# Mutating an antibody against a dioxygenase beta subunit

The surface this antibody covers is rich in aromatic side chains and arginines, spread across a helical stretch and the strands and loops around it. It belongs to the beta subunit of an aromatic-ring-hydroxylating dioxygenase from Pseudomonadota.

Target sequence: MSEITPEVMAQLDALQLEYMDALGRKDMDAWLATFDAEGAYVCKTLEAEERGLGIAFILDDCHDRLKDRVQFVTRVWAGTFQDYQPRHFAQRVSCQSVGEDLIEMRSNFSVMFTRSDTQKTEVFAAGQYVDLITLGKEKPLFRSKTAITDAPLMAHYMAYPI

Starting antibody Fv: VH: EVQLVESGPGLVKPSETLSLTCTVSRFSSGGVIWTWIRQPPGKGLEWIGGISSSGYTLYSSWAKSRVTISVDTSKNQFSLKLSSVTAADTAVYYCARAAVDFLESEYGFDLWGQGTLVTVSS VL: DIQMTQSPSSLSASVGDRVTITCQSIKSNTAIVVGWYQQKPGKAPKLLIYEASNLQSGVPSRFSGSGSGTDFTLTISSLQPEDFATYYCAGFSLSLPIWTFGQGTKVEIK

Folding the sequences together gives this model.
Amino acid sequence: MSEITPEVMAQLDALQLEYMDALGRKDMDAWLATFDAEGAYVCKTLEAEERGLGIAFILDDCHDRLKDRVQFVTRVWAGTFQDYQPRHFAQRVSCQSVGEDLIEMRSNFSVMFTRSDTQKTEVFAAGQYVDLITLGKEKPLFRSKTAITDAPLMAHYMAYPI
Amino acid sequence: EVQLVESGPGLVKPSETLSLTCTVSRFSSGGVIWTWIRQPPGKGLEWIGGISSSGYTLYSSWAKSRVTISVDTSKNQFSLKLSSVTAADTAVYYCARAAVDFLESEYGFDLWGQGTLVTVSS
Amino acid sequence: DIQMTQSPSSLSASVGDRVTITCQSIKSNTAIVVGWYQQKPGKAPKLLIYEASNLQSGVPSRFSGSGSGTDFTLTISSLQPEDFATYYCAGFSLSLPIWTFGQGTKVEIK
Repeated sequence: MSEITPEVMAQLDALQLEYMDALGRKDMDAWLATFDAEGAYVCKTLEAEERGLGIAFILDDCHDRLKDRVQFVTRVWAGTFQDYQPRHFAQRVSCQSVGEDLIEMRSNFSVMFTRSDTQKTEVFAAGQYVDLITLGKEKPLFRSKTAITDAPLMAHYMAYPI
Repeated sequence: EVQLVESGPGLVKPSETLSLTCTVSRFSSGGVIWTWIRQPPGKGLEWIGGISSSGYTLYSSWAKSRVTISVDTSKNQFSLKLSSVTAADTAVYYCARAAVDFLESEYGFDLWGQGTLVTVSS
Repeated sequence: DIQMTQSPSSLSASVGDRVTITCQSIKSNTAIVVGWYQQKPGKAPKLLIYEASNLQSGVPSRFSGSGSGTDFTLTISSLQPEDFATYYCAGFSLSLPIWTFGQGTKVEIK
């Protein structure tokens, strides 16, 4: 079992920063670019995960679905009466090699949001990312990102990915 | 108060294109999907598809090959074209507003037109 | 697409009865938001309940909704003469995004 080097850890952290920064800028093309050609994005509750309910809020299980997500956010969801500014924070908890050039990274996350109508900043969601990351030749990319939210019921539904 | 009114021919011949227009008294700036729903006589409701104010279209799986939905914001209208109709396409056609508000968690068809019957017959 | 199955397809009840209608999403691995609609003959449907349990403005409090995940319920606590109608659930998937109606439940006078 080989250890993940500090250089690789820095690359993993840089990937997560790219992901979070893309969403903070509402740059959905930059968000898509953090995934590899077989990328997937899943968002579900901790309750659904623990009970094996097989239900997700978002299930973008292939790259074409990620492309559709970009269109939904930018063409369908954007411009709601109560738009908001998301702000993502995450801290890596662990990472380990799980295959050739494949790393599982777990991170605690929180997403703050500021409503355009009230100008108040609140917590949108908190939970854990479970990410599969390919190292690749140039830079690491997400093979999958699973966002597991702690709340069993969402007070708000997401327009932007978590 | 926003109002929706369907208009178009009530009779369409088989194999032709069914064409309907919904006139909206005032378009919303966002947060809605302008929607077509149909109901065959004596049957249930069937969602066809919709269009955002930016022109992005959504279709049910059965509609993708036969349906085109379009919007003309200058006329406060959105339209339905259903190609190659058969008797199975005889239905009351509704236009409806689908409210979509993530922060208020409001999702649903909160405004409906009165509906228009379209009969497919030779 | 999501499949929404309502049960029962019809029922007969008397004024004052408690009526329960269920709606289940099947063949779906995405979470759905459910709304309930009432339709009287010759009329357009009317939204009763949005997001499974929130009562639309102007709808009597005898209507209530519950459920999450794949199973949802509309309850009329004390049926009134004006409640004899056909009721539909509609599921909305935030992931796809699409709407799908259940097949409807006709509530008839006994």

All structures and outcomes here are computed, not measured. Antibody residues are labelled heavy or light and numbered sequentially along each chain; all others belong to the target. Each mutant is made from, and compared with, the best design so far, called the reference.

## Heavy Ser54Thr

With heavy Ser54Thr, the mutant is predicted to match the reference, which stays. Threonine retains serine's hydroxyl and this CDR-H2 position's hydrogen bonds with Arg75. Nearby heavy Ser52 loses its bond to the Arg75 backbone, at no apparent cost.

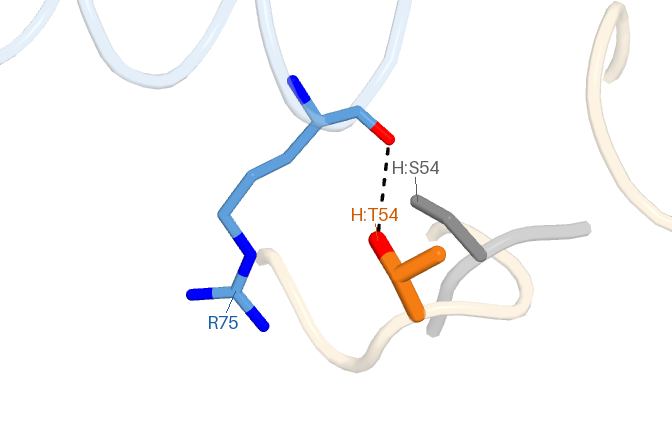
Heavy Ser54Thr beside Arg75, with the old side chain gray, the new one orange and target residues blue. Only one of the repeated predictions is pictured each time, with dashes for its possible hydrogen bonds; the text counts only contacts that most of the models share.

## Heavy Phe102Glu

The heavy Phe102Glu mutant is predicted to associate less readily than the reference. In CDR-H3, the phenylalanine lies against Trp77, Thr80, Tyr157, Met158 and Ala159, and shares a backbone hydrogen bond with Tyr157. Glutamate keeps only the Tyr157 packing. It forms a salt bridge with Arg115, but heavy Glu104 loses its own, so the mutant seems to sacrifice nonpolar contact merely to move a charge pair.

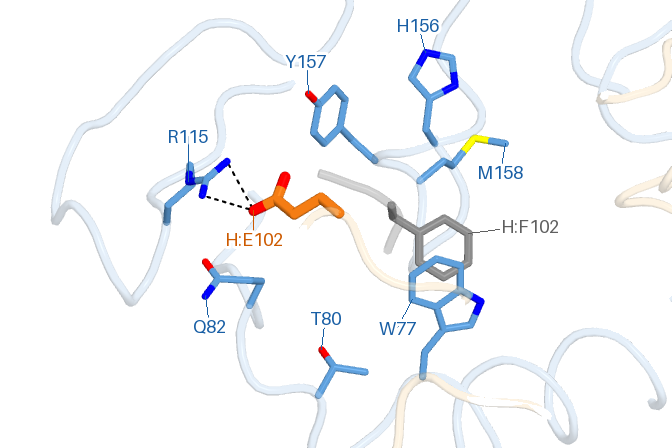
Heavy Phe102Glu among Trp77, Arg115, Tyr157 and Met158.

## Heavy Gly30Ile

Heavy Gly30Ile brings a large predicted loss of affinity. The CDR-H1 glycine only grazes Gly79, and the mutant yields no reliable complex. A branched side chain may be too bulky here, or the loop may need glycine's flexibility.

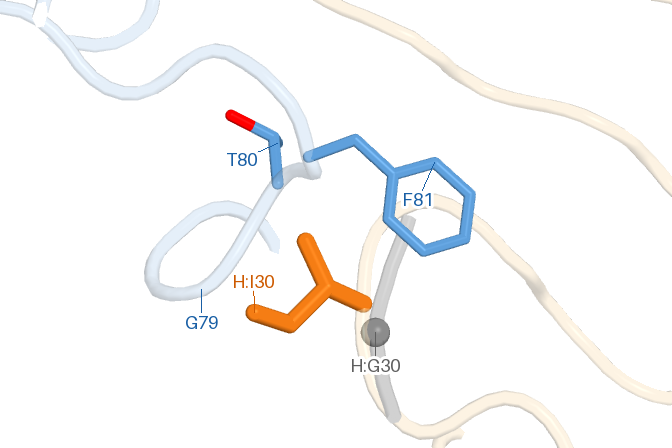
Heavy Gly30Ile laid onto the reference pose, near Gly79, Thr80 and Phe81.

## Heavy Asp101Leu and light Glu51Thr

If heavy Asp101Leu and light Glu51Thr are made together, the reference is predicted to remain much the better binder. The aspartate just brushes Gln82, and the CDR-L2 glutamate just brushes Met154. Such faint contacts do not explain why the model no longer places the antibody confidently.

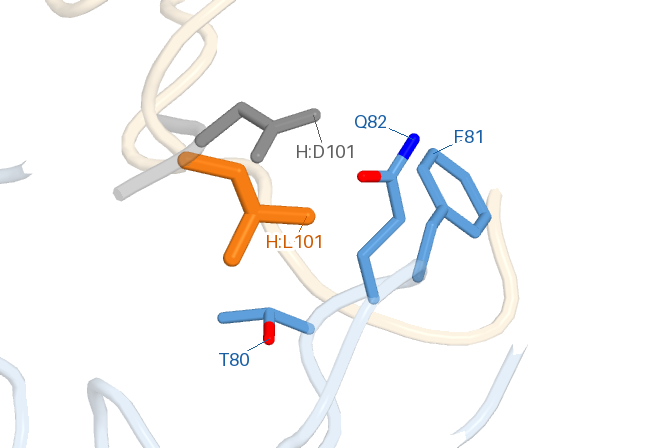
Heavy Asp101Leu laid onto the reference pose, near Thr80, Phe81 and Gln82.

## Light Pro97Phe

The light Pro97Phe mutant is predicted to associate more readily and becomes the reference. In CDR-L3, proline touches Phe72 and Trp77, whereas phenylalanine lies against Arg69 and Phe72. Heavy Val100 and heavy Phe102 now reach Phe72 too, and heavy Ser29 hydrogen-bonds to the Gly79 backbone. The larger ring probably completes a nonpolar cluster around Phe72, outweighing losses such as the backbone bond from light Ser95 to Arg69.

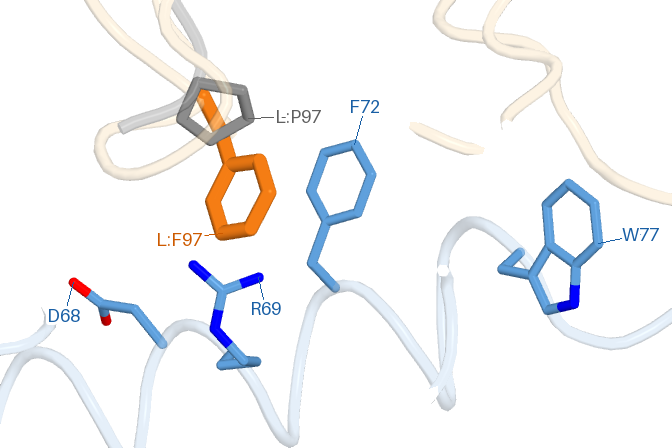
Light Pro97Phe among Asp68, Arg69, Phe72 and Trp77.

## Heavy Ile33Val and heavy Tyr56Lys

Heavy Ile33Val with heavy Tyr56Lys sharply lowers predicted affinity, leaving no dependable pose. Both original residues rest on Val76, and the tyrosine also covers Gln71, Phe72 and Arg75. Valine shortens one contact, while lysine swaps a broad ring for a positive charge near an arginine. Either could be responsible.

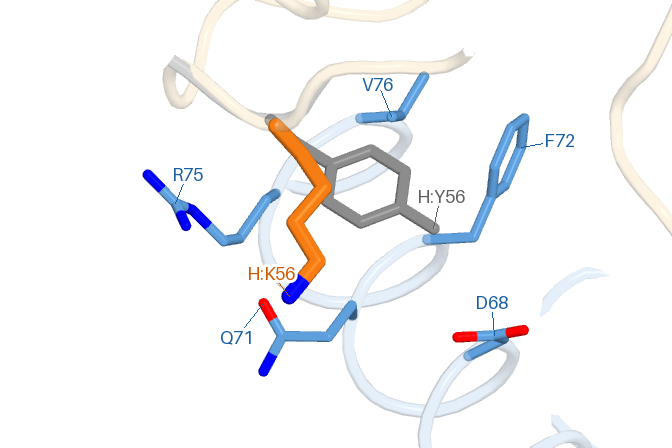
Heavy Tyr56Lys laid onto the reference pose, beside Gln71, Phe72, Arg75 and Val76.

## Heavy Ile33Leu and heavy Leu58Pro

With heavy Ile33Leu and heavy Leu58Pro, the reference is expected to bind far better than the mutant. The old residues meet Val76 and, faintly, Phe72; neither replacement holds a consistent contact. Heavy Tyr56 also comes off Arg75. Proline may distort CDR-H2, though leucine's different branching could matter too.

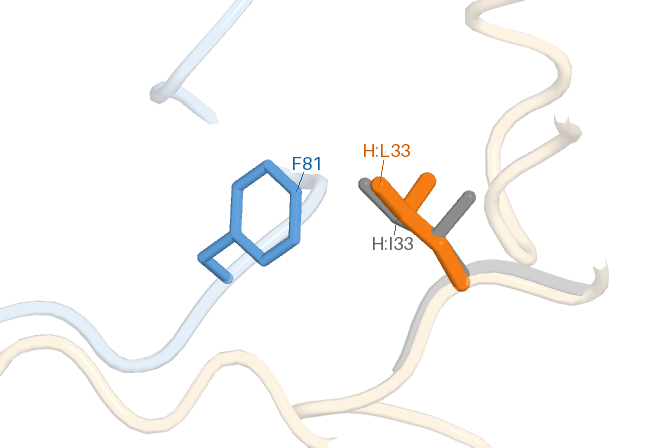
Heavy Ile33Leu near Phe81, with the reference antibody laid onto the mutant's pose.

## Heavy Asp101Glu and heavy Tyr107Arg

The mutant carrying heavy Asp101Glu and heavy Tyr107Arg is predicted to associate much less readily, and no convincing complex emerges. In the reference, the aspartate contacts Gln82 and the tyrosine meets Tyr157. Breaking that aromatic pair is a plausible cause, but lengthening the acid cannot be ruled out.

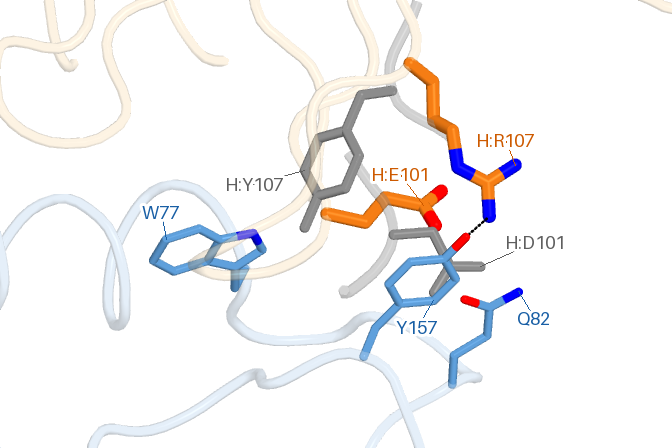
Heavy Asp101Glu and heavy Tyr107Arg with Trp77, Gln82 and Tyr157.

## Light Ser95Thr and light Phe97Pro

Light Ser95Thr with light Phe97Pro causes a steep drop in predicted affinity, and the pose becomes uncertain. Proline removes the ring lying against Arg69 and Phe72. The starting antibody docks with that proline, however, so threonine may contribute by crowding the spot where serine hydrogen-bonds to the Leu59 backbone.

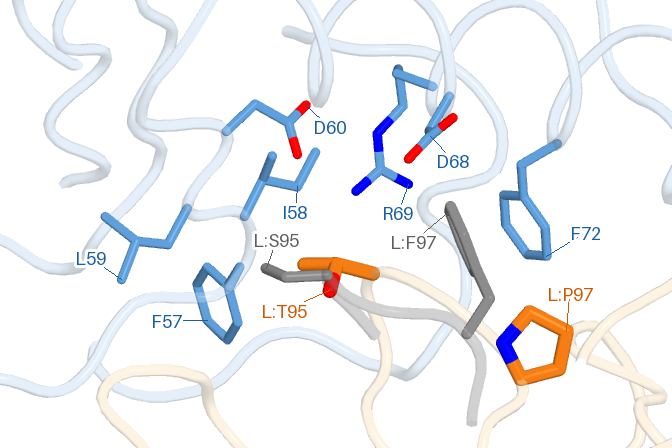
Light Ser95Thr and light Phe97Pro with Leu59, Arg69 and Phe72.

## Heavy Ser54Thr alongside light Phe97

If heavy Ser54Thr is made in the current reference, predicted binding stays about level, and serine is retained. Threonine preserves the bonds with Arg75 and adds another to its side chain. That may be offset in CDR-H3, where heavy Phe102 stops packing against Tyr157 and heavy Leu103 leaves Arg115.

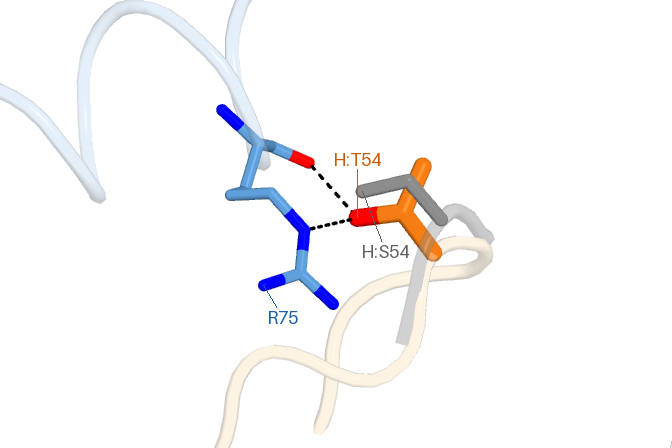
Heavy Ser54Thr next to Arg75.

## Heavy Gly30Met and heavy Ile33Phe

The heavy Gly30Met, heavy Ile33Phe mutant is predicted to associate far less readily. Phenylalanine still reaches Val76, but methionine finds no stable partner where glycine skims Val76 and Ala78 through Thr80. Hydrogen bonds from heavy Ser29 and heavy Gly31 to the target backbone disappear, suggesting that added bulk at either position displaces CDR-H1.

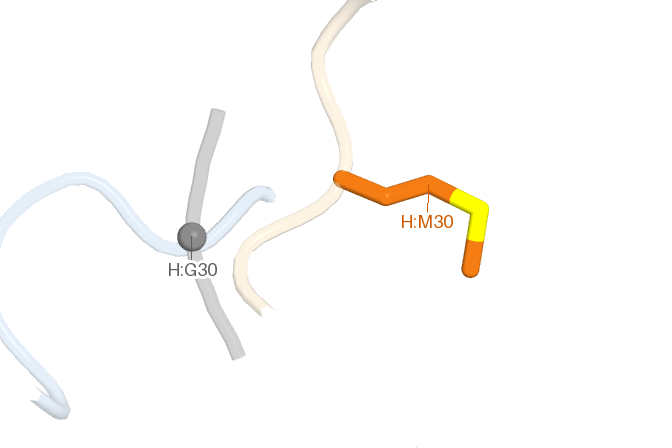
Heavy Gly30Met with the reference antibody laid onto the mutant's pose, and no target residue close enough to draw.

## Heavy Gly30Leu

Heavy Gly30Leu alone loses predicted affinity. Unlike glycine, leucine packs against Thr80 and Phe81, yet the bonds from heavy Ser29 to Gly79 and heavy Gly31 to Val76 break again. Letting the loop lie close to the target appears to be worth more than the new packing.

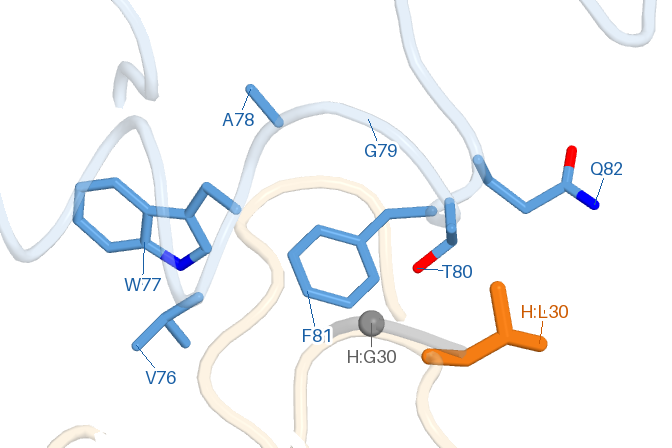
Heavy Gly30Leu beside the stretch from Val76 to Gln82.

## Heavy Leu103Pro and light Val33Ile

With heavy Leu103Pro and light Val33Ile, the mutant is predicted to equal the reference and is not carried forward. Leucine contacts Tyr84, Phe113, Arg115 and His156, with a backbone bond to the histidine; proline meets Gln82 and Tyr157 instead. Light residue 33 moves from Tyr157 to Ala155, and heavy Val100 gains a backbone bond to Trp77. The gains and losses seem to balance.

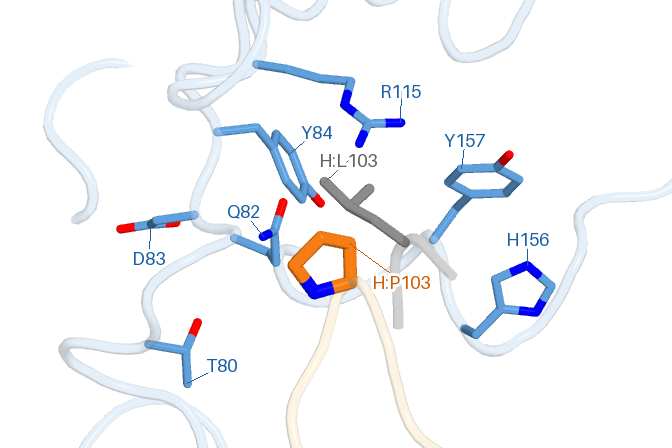
Heavy Leu103Pro among Gln82, Tyr84, Arg115, His156 and Tyr157.

## Light Phe97Thr

The light Phe97Thr mutant is predicted to associate less readily. Threonine still touches Phe72 but not Arg69, and heavy Val100 and heavy Phe102 both let go of Phe72. Light Ser95 regains its backbone bond to Arg69. This largely reverses the effects of installing phenylalanine, supporting the idea that a large ring holds the cluster together.

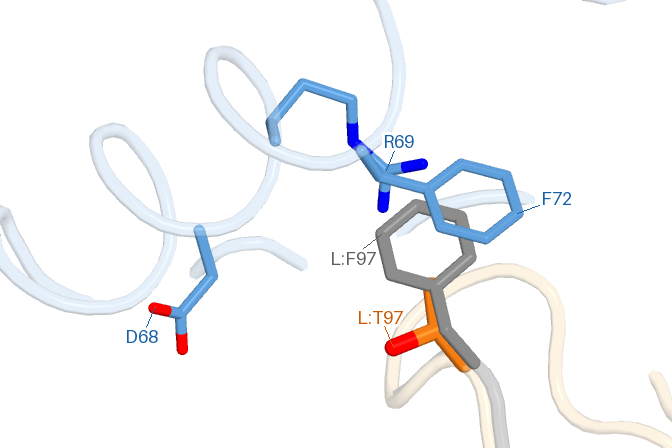
Light Phe97Thr beside Asp68, Arg69 and Phe72.

## Heavy Ser52Ala and heavy Phe102Pro

Heavy Ser52Ala with heavy Phe102Pro gains predicted affinity, making this mutant the reference. Alanine gives up serine's bond to the Arg75 backbone and its packing on Val76. Proline keeps Trp77 and Ala159 but loses Phe72, Tyr157 and Met158.

The benefit may arise nearby: heavy Ser54 now packs against Arg75, heavy Leu58 against Phe72, and heavy Val100 makes a backbone bond to Trp77. Proline could stiffen CDR-H3 while staying nonpolar, unlike glutamate, but neither mutation is tested alone.

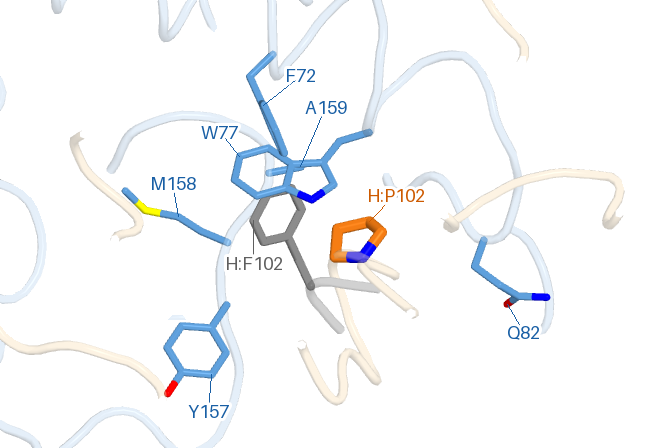
Heavy Phe102Pro among Phe72, Trp77, Tyr157, Met158 and Ala159.

## Heavy Val100Leu and light Asn29Lys

If heavy Val100Leu and light Asn29Lys are introduced, predicted binding is about the same, so the reference stands. The positions keep their hydrogen bonds to Trp77 and Ala56, respectively, which use the antibody's backbone and may therefore tolerate other side chains. Leucine adds contact with Phe72 and lysine with Leu59, while light Phe97 loses touch with Asp68.

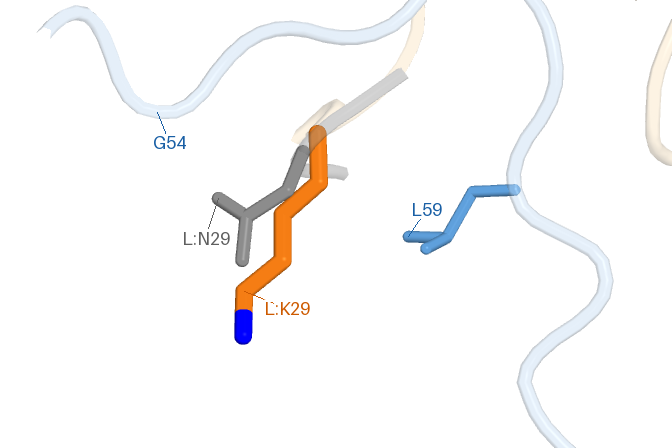
Light Asn29Lys near Gly54 and Leu59.

## What this target wants

The best design carries light Pro97Phe, heavy Ser52Ala and heavy Phe102Pro, and is predicted to bind far better than the starting antibody.

Final sequences: VH: EVQLVESGPGLVKPSETLSLTCTVSRFSSGGVIWTWIRQPPGKGLEWIGGIASSGYTLYSSWAKSRVTISVDTSKNQFSLKLSSVTAADTAVYYCARAAVDPLESEYGFDLWGQGTLVTVSS VL: DIQMTQSPSSLSASVGDRVTITCQSIKSNTAIVVGWYQQKPGKAPKLLIYEASNLQSGVPSRFSGSGSGTDFTLTISSLQPEDFATYYCAGFSLSLFIWTFGQGTKVEIK

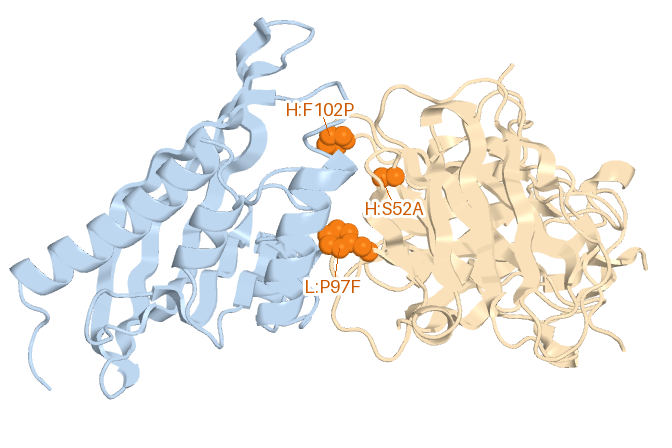
The final complex, with the target pale blue, the antibody pale orange and the mutated side chains as orange spheres.

The predictions favor nonpolar cover over Phe72, Val76, Trp77 and Tyr157. The clearest preference is an aromatic ring at light 97, against Arg69, Phe72 and Trp77. Heavy 102 suits a nonpolar residue, with proline favored in combination with heavy Ala52. Heavy Ile33 and heavy Tyr56 on Val76, and heavy Tyr107 on Tyr157, look worth keeping, although they change only in double mutants.

Polar contacts complete the modelled interface: serine or threonine at heavy 54 for Arg75, heavy Glu104 for Arg115, light Ser95 for the Leu59 backbone, and backbone bonds from light 29 and 31 to Ala56. The predictions argue against bulky replacements for heavy Gly30, glutamate at heavy 102 and a smaller residue at light 97. They also suggest caution at heavy Asp101, since both double mutants that alter it fare much worse.